Edits to a minibinder against Major exported protein

Target sequence: MAVDILLKIDGIKGESVIDGHVDEIDVLAWSWGMTQSGTTHTATGGGAGKVNVSDITFTKLVDIATSDLIKACTSGRHIKKAELFVRKAGGAKPVEYLKITMEEVLVSSYNTGGSNDDLDRVQETLSFNFARFNLEYTQQDSKGGKKGSTKAGWDIAKNKPM

Starting binder: GKTYSVNFYFPADPKGFEKELKKQLKEYIKMMKEMAKDFGTKKAKEDYKEYKKLIEKLMKEGDLNEGATAMVMMMAMELMAQ

Computed backbone of the complex, before any changes:
């Protein structure tokens, strides 16, 4: 299943022409993960360790946002908010079934990986560090209507749900 | 102590993505089982069972996607916060 992945960054414009997301950043792929340490010391059972949420990583093609992103990374620019939207590609009224809102964002890495075997466009990879995030997931019913939505958020500094 | 790590990759144009995503989700279920055992609480074990059922339902109903996977990650984080 193909999807549209859009990244909106406060103060930084991209080249997307997607209706409702014009001038946002087209994303080719993203990755995200976490690390959890567990503790098992005694017969009383283990307790939860600290959850370390990995920076979220995006792959995109070089566009007009590239220079701003490099500057943000090298300067440590504080970005108030970034939003990732995912929706099914095509359709007359696509539902954005996933929205991730990241608050207090730093561009923590920038990498370009062009090679002499790359016959198309230059790809670049960047990562965001953030203090808080919120995830919204929206289901569709069989008739294309909105079945319901679920929200979850995390405050990384407090290592707990919002 | 043990360290549990997971990282998911979500391409926009995924050839073979559904098969790979199912593999990753099965590994994640296994990891959540181990974490619930290590935490040892009744709540953690109950949450694991609930989340396993949800994940298996999502894999069975088709149309696996990044949203379903990200929801699974959030559920595991809530389990860990307890």
């Amino acid at each position: 299943m193909a999807v549209d992945i859009l990244l909106k960054i406060d103060g930084i414009k991209g080249e997307s022409v997607i209706d409702g997301h014009v001038d946002e950043i087209d994303v080719l792929a993203w990755s995200w993960g976490m690390t959890q340490s567990g503790t098992t010391h005694t017969a009383t059972g283990g307790g939860a360790g600290k959850v370390n949420v990995s920076d979220i990583t995006f792959t995109k093609l070089v566009d007009i946002a590239t220079s701003d992103l490099i500057k943000a990374c090298t300067s440590g620019r504080h970005i108030k908010k970034a939003e990732l939207f995912v929706r099914k590609a095509g359709g007359a009224k696509p539902v954005e079934y996933l929205k991730i809102t990241m608050e207090e964002v730093l561009v923590s890495s920038y990498n370009t990986g062009g090679s002499n075997d790359d016959l198309d466009r230059v790809q670049e990879t960047l990562s965001f560090n953030f203090a808080r995030f919120n995830l919204e997931y929206t289901q569709q019913d069989s008739k294309g209507g909105k079945k319901g939505s679920t929200k979850a958020g995390w405050d990384i500094a407090k290592n707990k749900p919002m | 102590g043990k360290t549990y790590s997971v990282n998911f990759y979500f391409p926009a144009d995924p050839k073979g993505f559904e098969k790979e995503l199912k593999k990753q989700l099965k590994e994640y279920i296994k990891m959540m089982k181990e974490m619930a055992k290590d935490f040892g609480t009744k709540k953690a074990k109950e949450d694991y069972k609930e989340y396993k059922k949800l994940i298996e339902k999502l894999m069975k109903e088709g149309d696996l996607n990044e949203g379903a996977t990200a929801m699974v990650m959030m559920m595991a984080m809530e389990l860990m916060a307890q």

All structures and binding effects described here were predicted by computation, not measured.

1. The first variant combined F10M in the binder's strand, L58K in its second helix and E78D in its third. The starting design, serving as parent, had no reliable placement on the target, so the old residues had no assignable contacts. The variant ranked worse. It too lacked a dependable pose, leaving the loss unexplained.

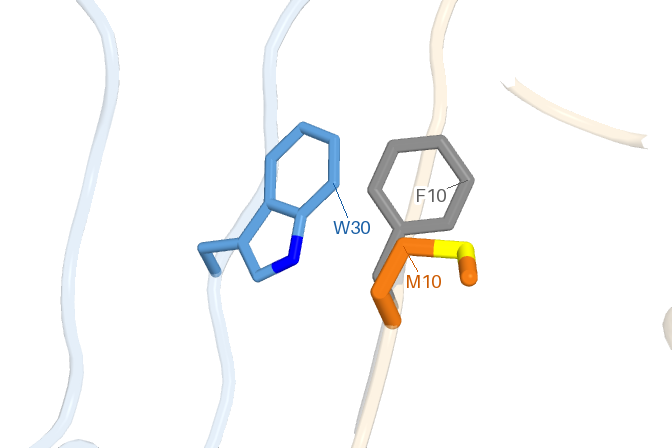
F10M near target W30, with the old side chain gray, the new one orange and target residues blue. Dashes in these pictures mark polar contacts in a single prediction; some don't hold up in repeat predictions, and the text doesn't count them.

2. M35H replaced a first-helix methionine that had no known partner. Predicted binding was about the same. The histidine hydrogen-bonded to target Q36, but without evident benefit, and the parent was kept.

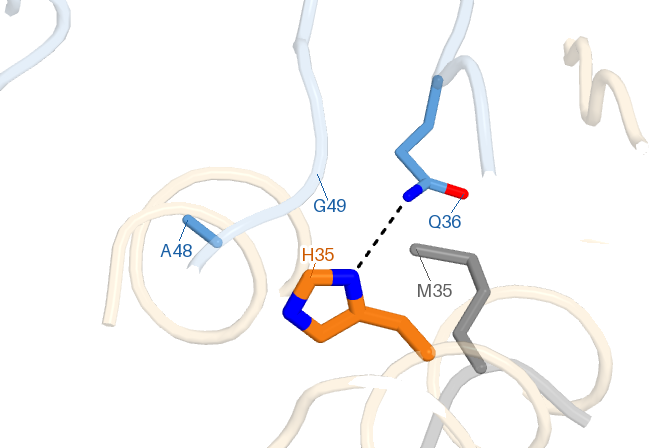
M35H with target Q36, A48 and G49.

3. D13Y in a loop and A81I in the third helix enlarged two residues whose contacts were unknown. The result was a predicted loss. The added hydrophobic bulk yielded no settled pose from which to read a cause.

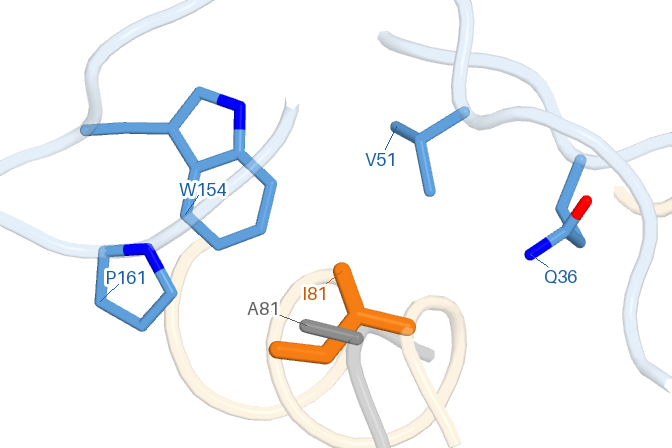
A81I with target Q36, V51, W154 and P161.

4. G1A at the N-terminus, F8W in the strand and M80L in the third helix were tried on the same unplaced parent. Together they were predicted to impair binding. The pose remained uncertain, and no single edit could be blamed.

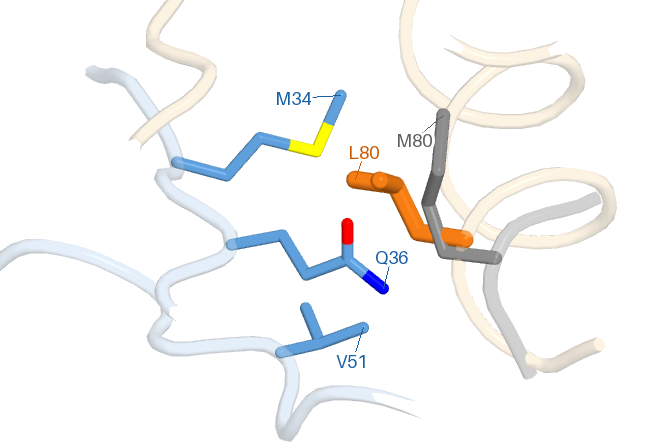
M80L with target M34, Q36 and V51.

5. Y9T shortened a strand residue, while A70L and M73V altered the third helix, all at sites without established contacts. The ranking hardly moved. T9 hydrogen-bonded to target S31, L70 lay against target W30, W32 and L135, and V73 met target M34. These contacts brought no net advantage, and the edits were dropped.

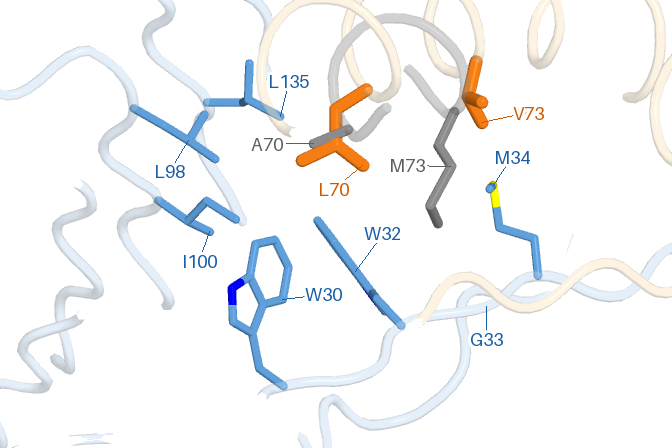
A70L and M73V with target W30, W32, G33, M34, L98, I100 and L135.

6. D38N removed a negative charge from the first helix, where the aspartate had no identifiable partner. Predicted binding was essentially unchanged. The binder still had no clear placement, and the starting design remained the parent.

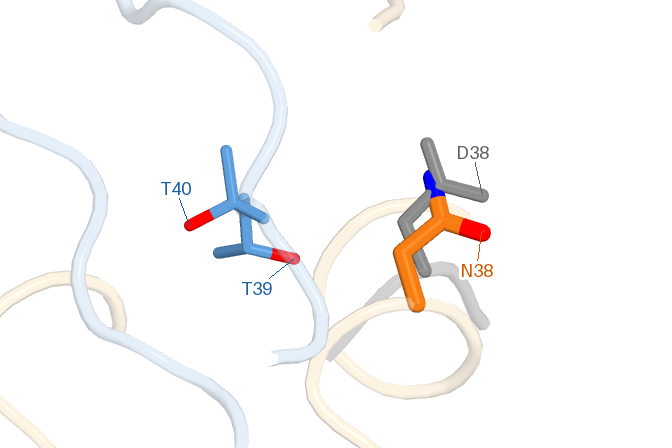
D38N with target T39 and T40.

7. N7H in the strand was paired with M73V in the third helix, neither old residue having defined contacts. Predicted binding was stronger, and this variant became the parent. It adopted a definite pose, with H7 against target S31 and V73 against target L135. Histidine's flat, polar ring may suit the surface of a target strand, and valine a hydrophobic neighbor, though neither edit was isolated.

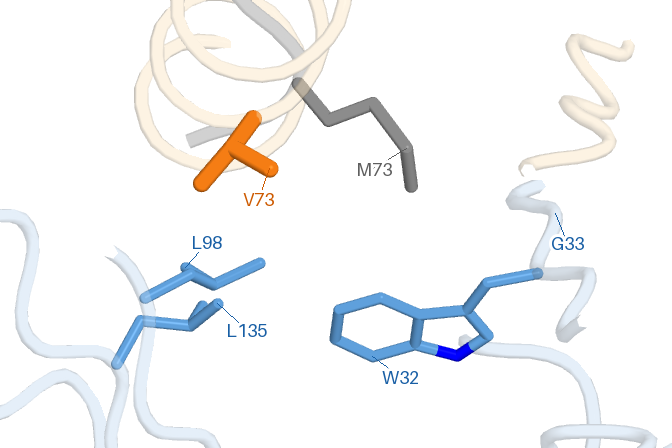
M73V with target W32, G33, L98 and L135.

8. H7F and F10M both changed the strand. H7 had touched target S31, while F10 had rested against target W30 and shared a backbone hydrogen bond with it. The variant ranked far worse and lost its defined pose. Removing histidine's polar nitrogens or the aromatic partner of W30 could each have contributed.

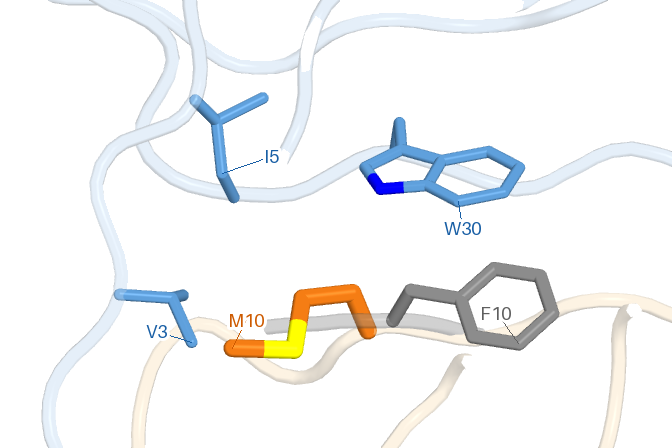
F10M with target V3, I5 and W30.

9. N65L, A70L and M80Q all fell in the third helix. N65 had hydrogen-bonded to the backbone of target M1, A70 had touched target Y137, and M80 had contacted target M34. A large predicted gain followed, and all three were carried forward. L65 now met target V3, and L70 retained the Y137 contact. Q80 reached target A152 and P161 and hydrogen-bonded to the backbone of target G153, while binder Y51 gained a hydrogen bond to target T150. The leucines probably covered more nonpolar surface, and glutamine offered a hydrogen bond that methionine could not donate, but the credit could not be divided.

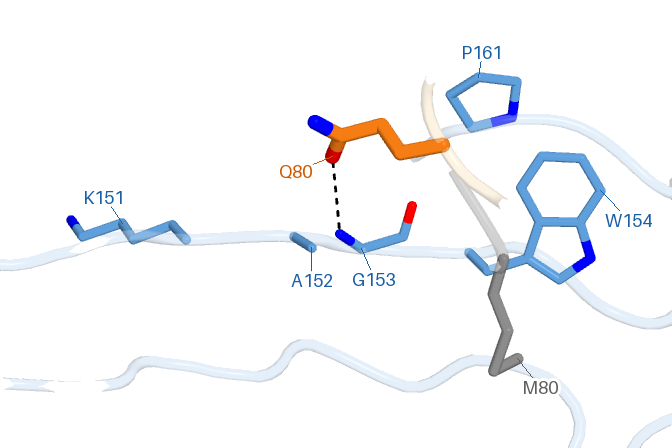
M80Q with target K151, A152, G153, W154 and P161, the old binder laid onto the new pose.

10. F8L shrank a strand residue whose backbone was hydrogen-bonded to that of target W32. This edit was predicted to improve binding and was retained. The backbone bond survived, and binder S5 and H7 gained contacts with target T35 and W32, respectively. Binder V6, V73 and L79 lost packing with target M34, L135 and F133, in that order. Perhaps the smaller side chain let the strand settle better, although this mixed exchange did not establish why.

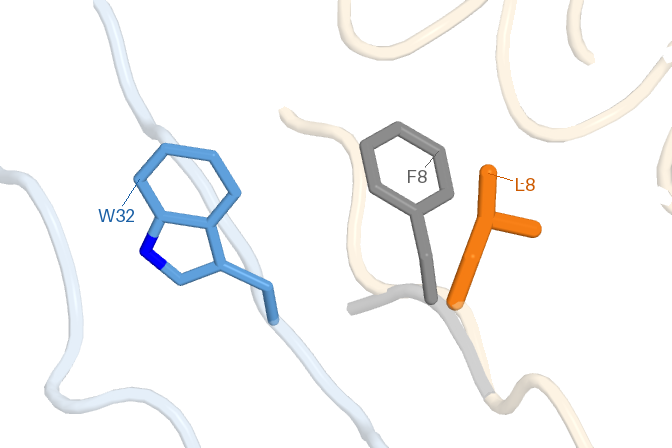
F8L with target W32.

11. D38K reversed a first-helix charge, and T69D and M75F changed the third helix. D38 had only grazed target H41, whereas T69 had lain against target Y97 and L98, and M75 against target M34. Predicted binding was much weaker, and no trustworthy pose remained. Burying aspartate's charge beside Y97 and L98 was a plausible cost, as was crowding M34 with a rigid ring.

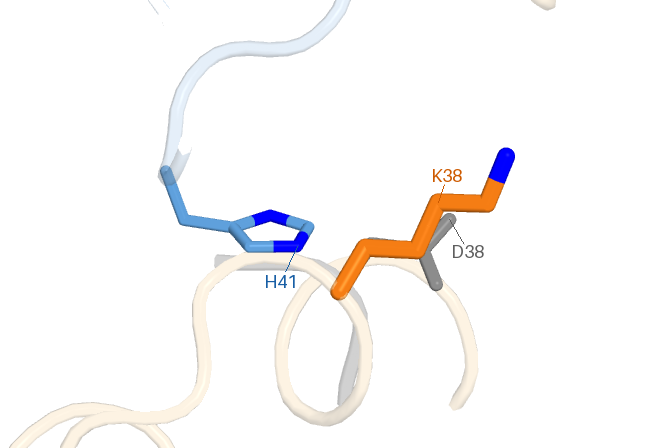
D38K with target H41, the variant laid onto the parent's pose.

12. V72L and A76L lengthened two third-helix side chains, which had contacted target W32 and L135, respectively. The variant was expected to be a stronger binder and became the parent. L72 now touched target W30, and L76 spanned target M34, F133, L135 and A152. Binder Q80 gained contact with target W154, while binder M77 left target T150. The pair likely filled this hydrophobic surface more completely than the shorter residues had.

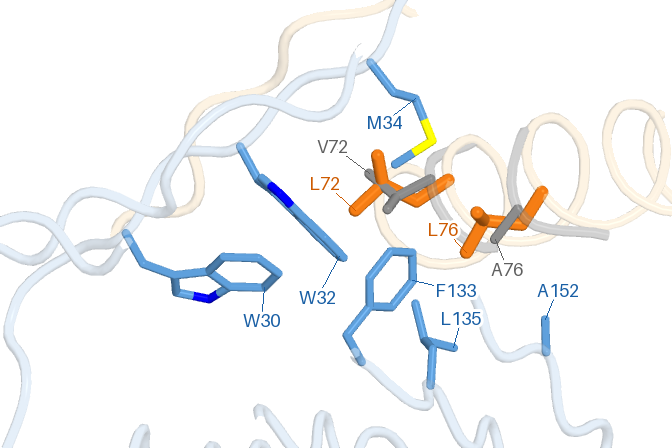
A76L and V72L with target W30, W32, M34, F133, L135 and A152.

13. D38N was tried again, now with T41V in the adjoining binder loop. Neither old residue had a persistent target contact. The pair produced a large predicted loss. N38 formed backbone hydrogen bonds with target H41, V41 found no lasting partner, and binder L54 and L72 gained contacts with target Q139 and W32, respectively. These additions did not account for the outcome.

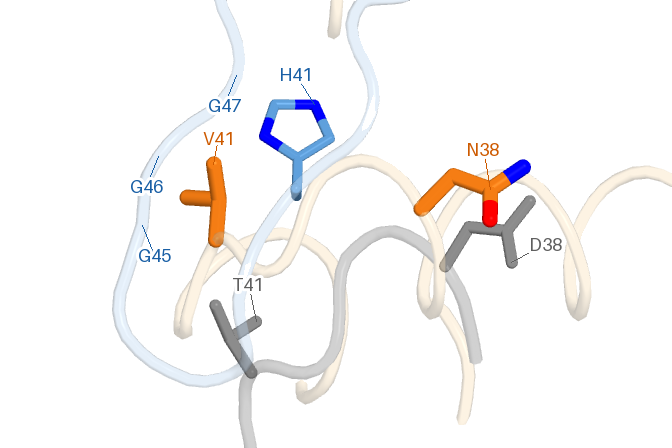
D38N and T41V with target H41, G45, G46 and G47.

14. F39L in the first helix accompanied E66K and V73Q in the third. F39 had brushed target Q36, and V73 had lightly touched target L135, Y137 and T150. E66 had formed a salt bridge with target K88, contacted target Y97 and Y137, and hydrogen-bonded to the latter. The variant ranked far worse and could not be placed reliably. Repulsion between the new lysine and K88 was a likely contributor, though a polar glutamine near L135 may also have hurt.

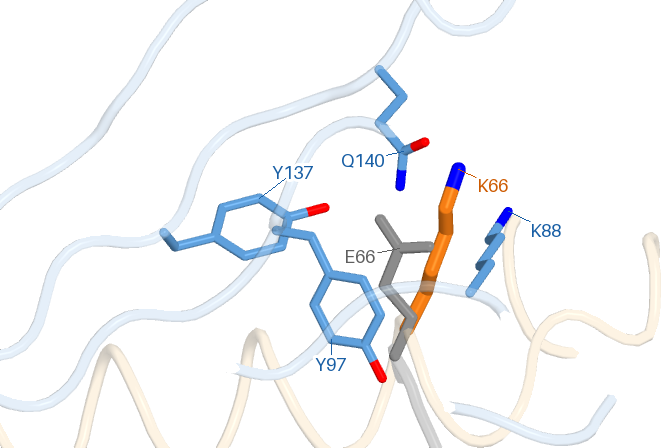
E66K with target K88, Y97, Y137 and Q140, the variant laid onto the parent's pose.

15. D38N was next combined with L72A in the third helix. D38 had lacked a regular partner, while L72 had leaned on target W30. Predicted binding fell sharply. N38 just reached target H41, and A72 kept no consistent contact. Binder L76 picked up target W32, and binder M77 regained target T150. Alanine probably left the tryptophan surface underfilled, but D38N had also been present in the preceding loss at position 38 and could not be excluded.

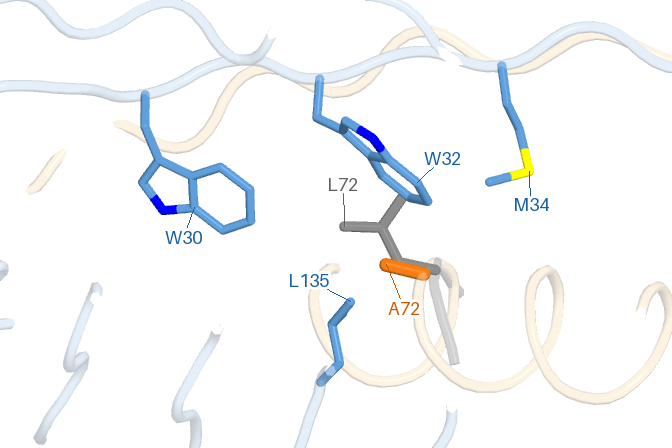
L72A with target W30, W32, M34 and L135.

16. H7G and Y9I changed the strand, and D38E the first helix. H7 had covered target W32 and G33, Y9 had contacted target A29, and D38 had no stable partner. This was expected to be a much weaker binder. G7 scarcely reached W32 and G33, I9 met target S31, and E38 skimmed target G38. Binder L72 added target W32 and L135 and binder M77 met target T150, but binder L76 lost target A152. Glycine may have both removed packing and loosened the strand, though the other edits clouded the cause.

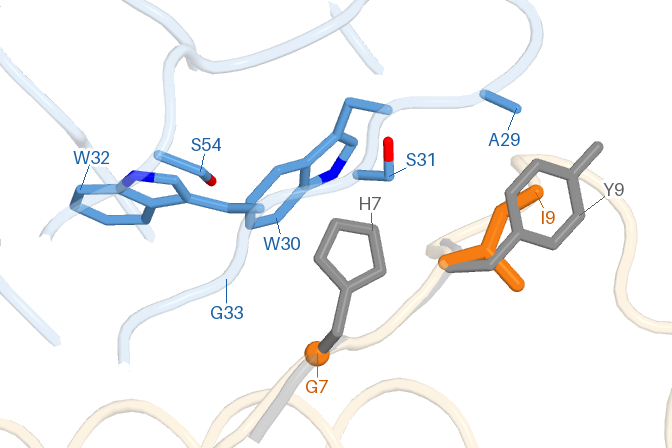
H7G and Y9I with target A29, W30, S31, W32, G33 and S54.

17. H7L alone replaced the strand histidine that lay over target W32 and G33. It was predicted to impair binding severely. Leucine made only glancing contact with those residues. Binder S5 lost target T35, and binder Q82 lost its hydrogen bond to target Q36. Binder L72 shifted from target W30 to W32 and L135, and binder M77 touched target T150. This site apparently needed histidine's combination of flatness and polarity, a reading consistent with the losses in the phenylalanine and glycine variants.

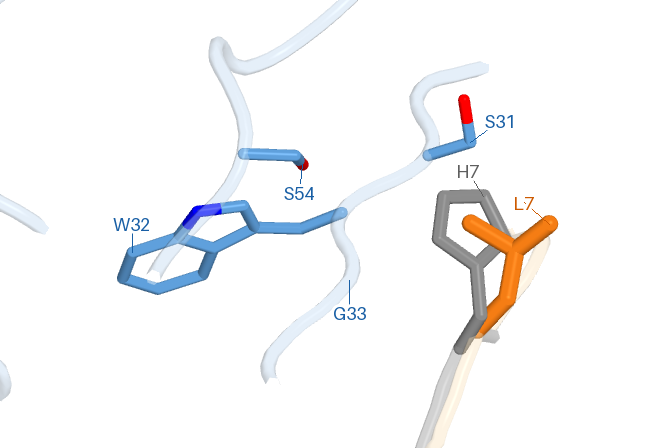
H7L with target S31, W32, G33 and S54.

The best design was variant 12, carrying N7H, F8L, N65L, A70L, V72L, M73V, A76L and M80Q. It ranked far better than the start and had a confidently predicted interface.

Final binder: GKTYSVHLYFPADPKGFEKELKKQLKEYIKMMKEMAKDFGTKKAKEDYKEYKKLIEKLMKEGDLLEGATLMLVMMLMELQAQ

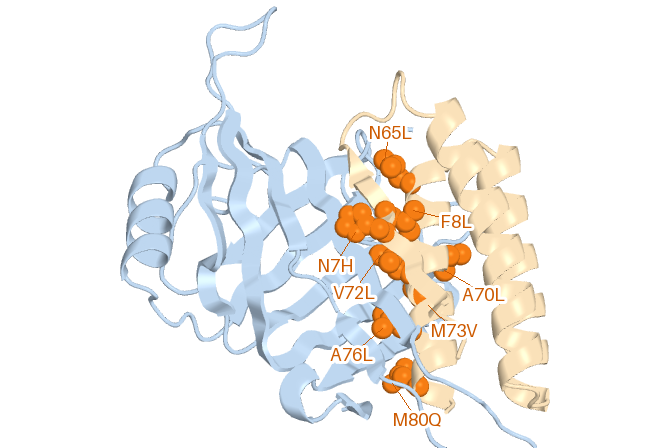
The final complex, with the target pale blue, the binder pale orange and side chains that differ from the start as orange spheres.

For this target, the predictions favor a binder strand that pairs with a target strand, through backbone hydrogen bonds from binder Y4, V6, L8, F10 and A12 to target Q36, M34, W32, W30 and L28, respectively. The clearest side-chain preferences, each tested alone, are histidine over leucine at binder position 7 and leucine over phenylalanine at position 8. The aromatic F10 against target W30 also appears worth keeping.

Beside the strand, they favor a helix with leucines at binder positions 65, 70, 72 and 76, covering target V3, Y137, W30 and the patch around M34, F133 and L135. Polar groups fit where they have partners: binder D63 and E66 with target K88, and binder Q80 with the backbone of target G153. On the less certain evidence of combined edits, the changes to avoid are a positive charge at binder position 66, a negative charge at 69 and a short side chain at 72. No variant that altered binder D38 brought a predicted gain.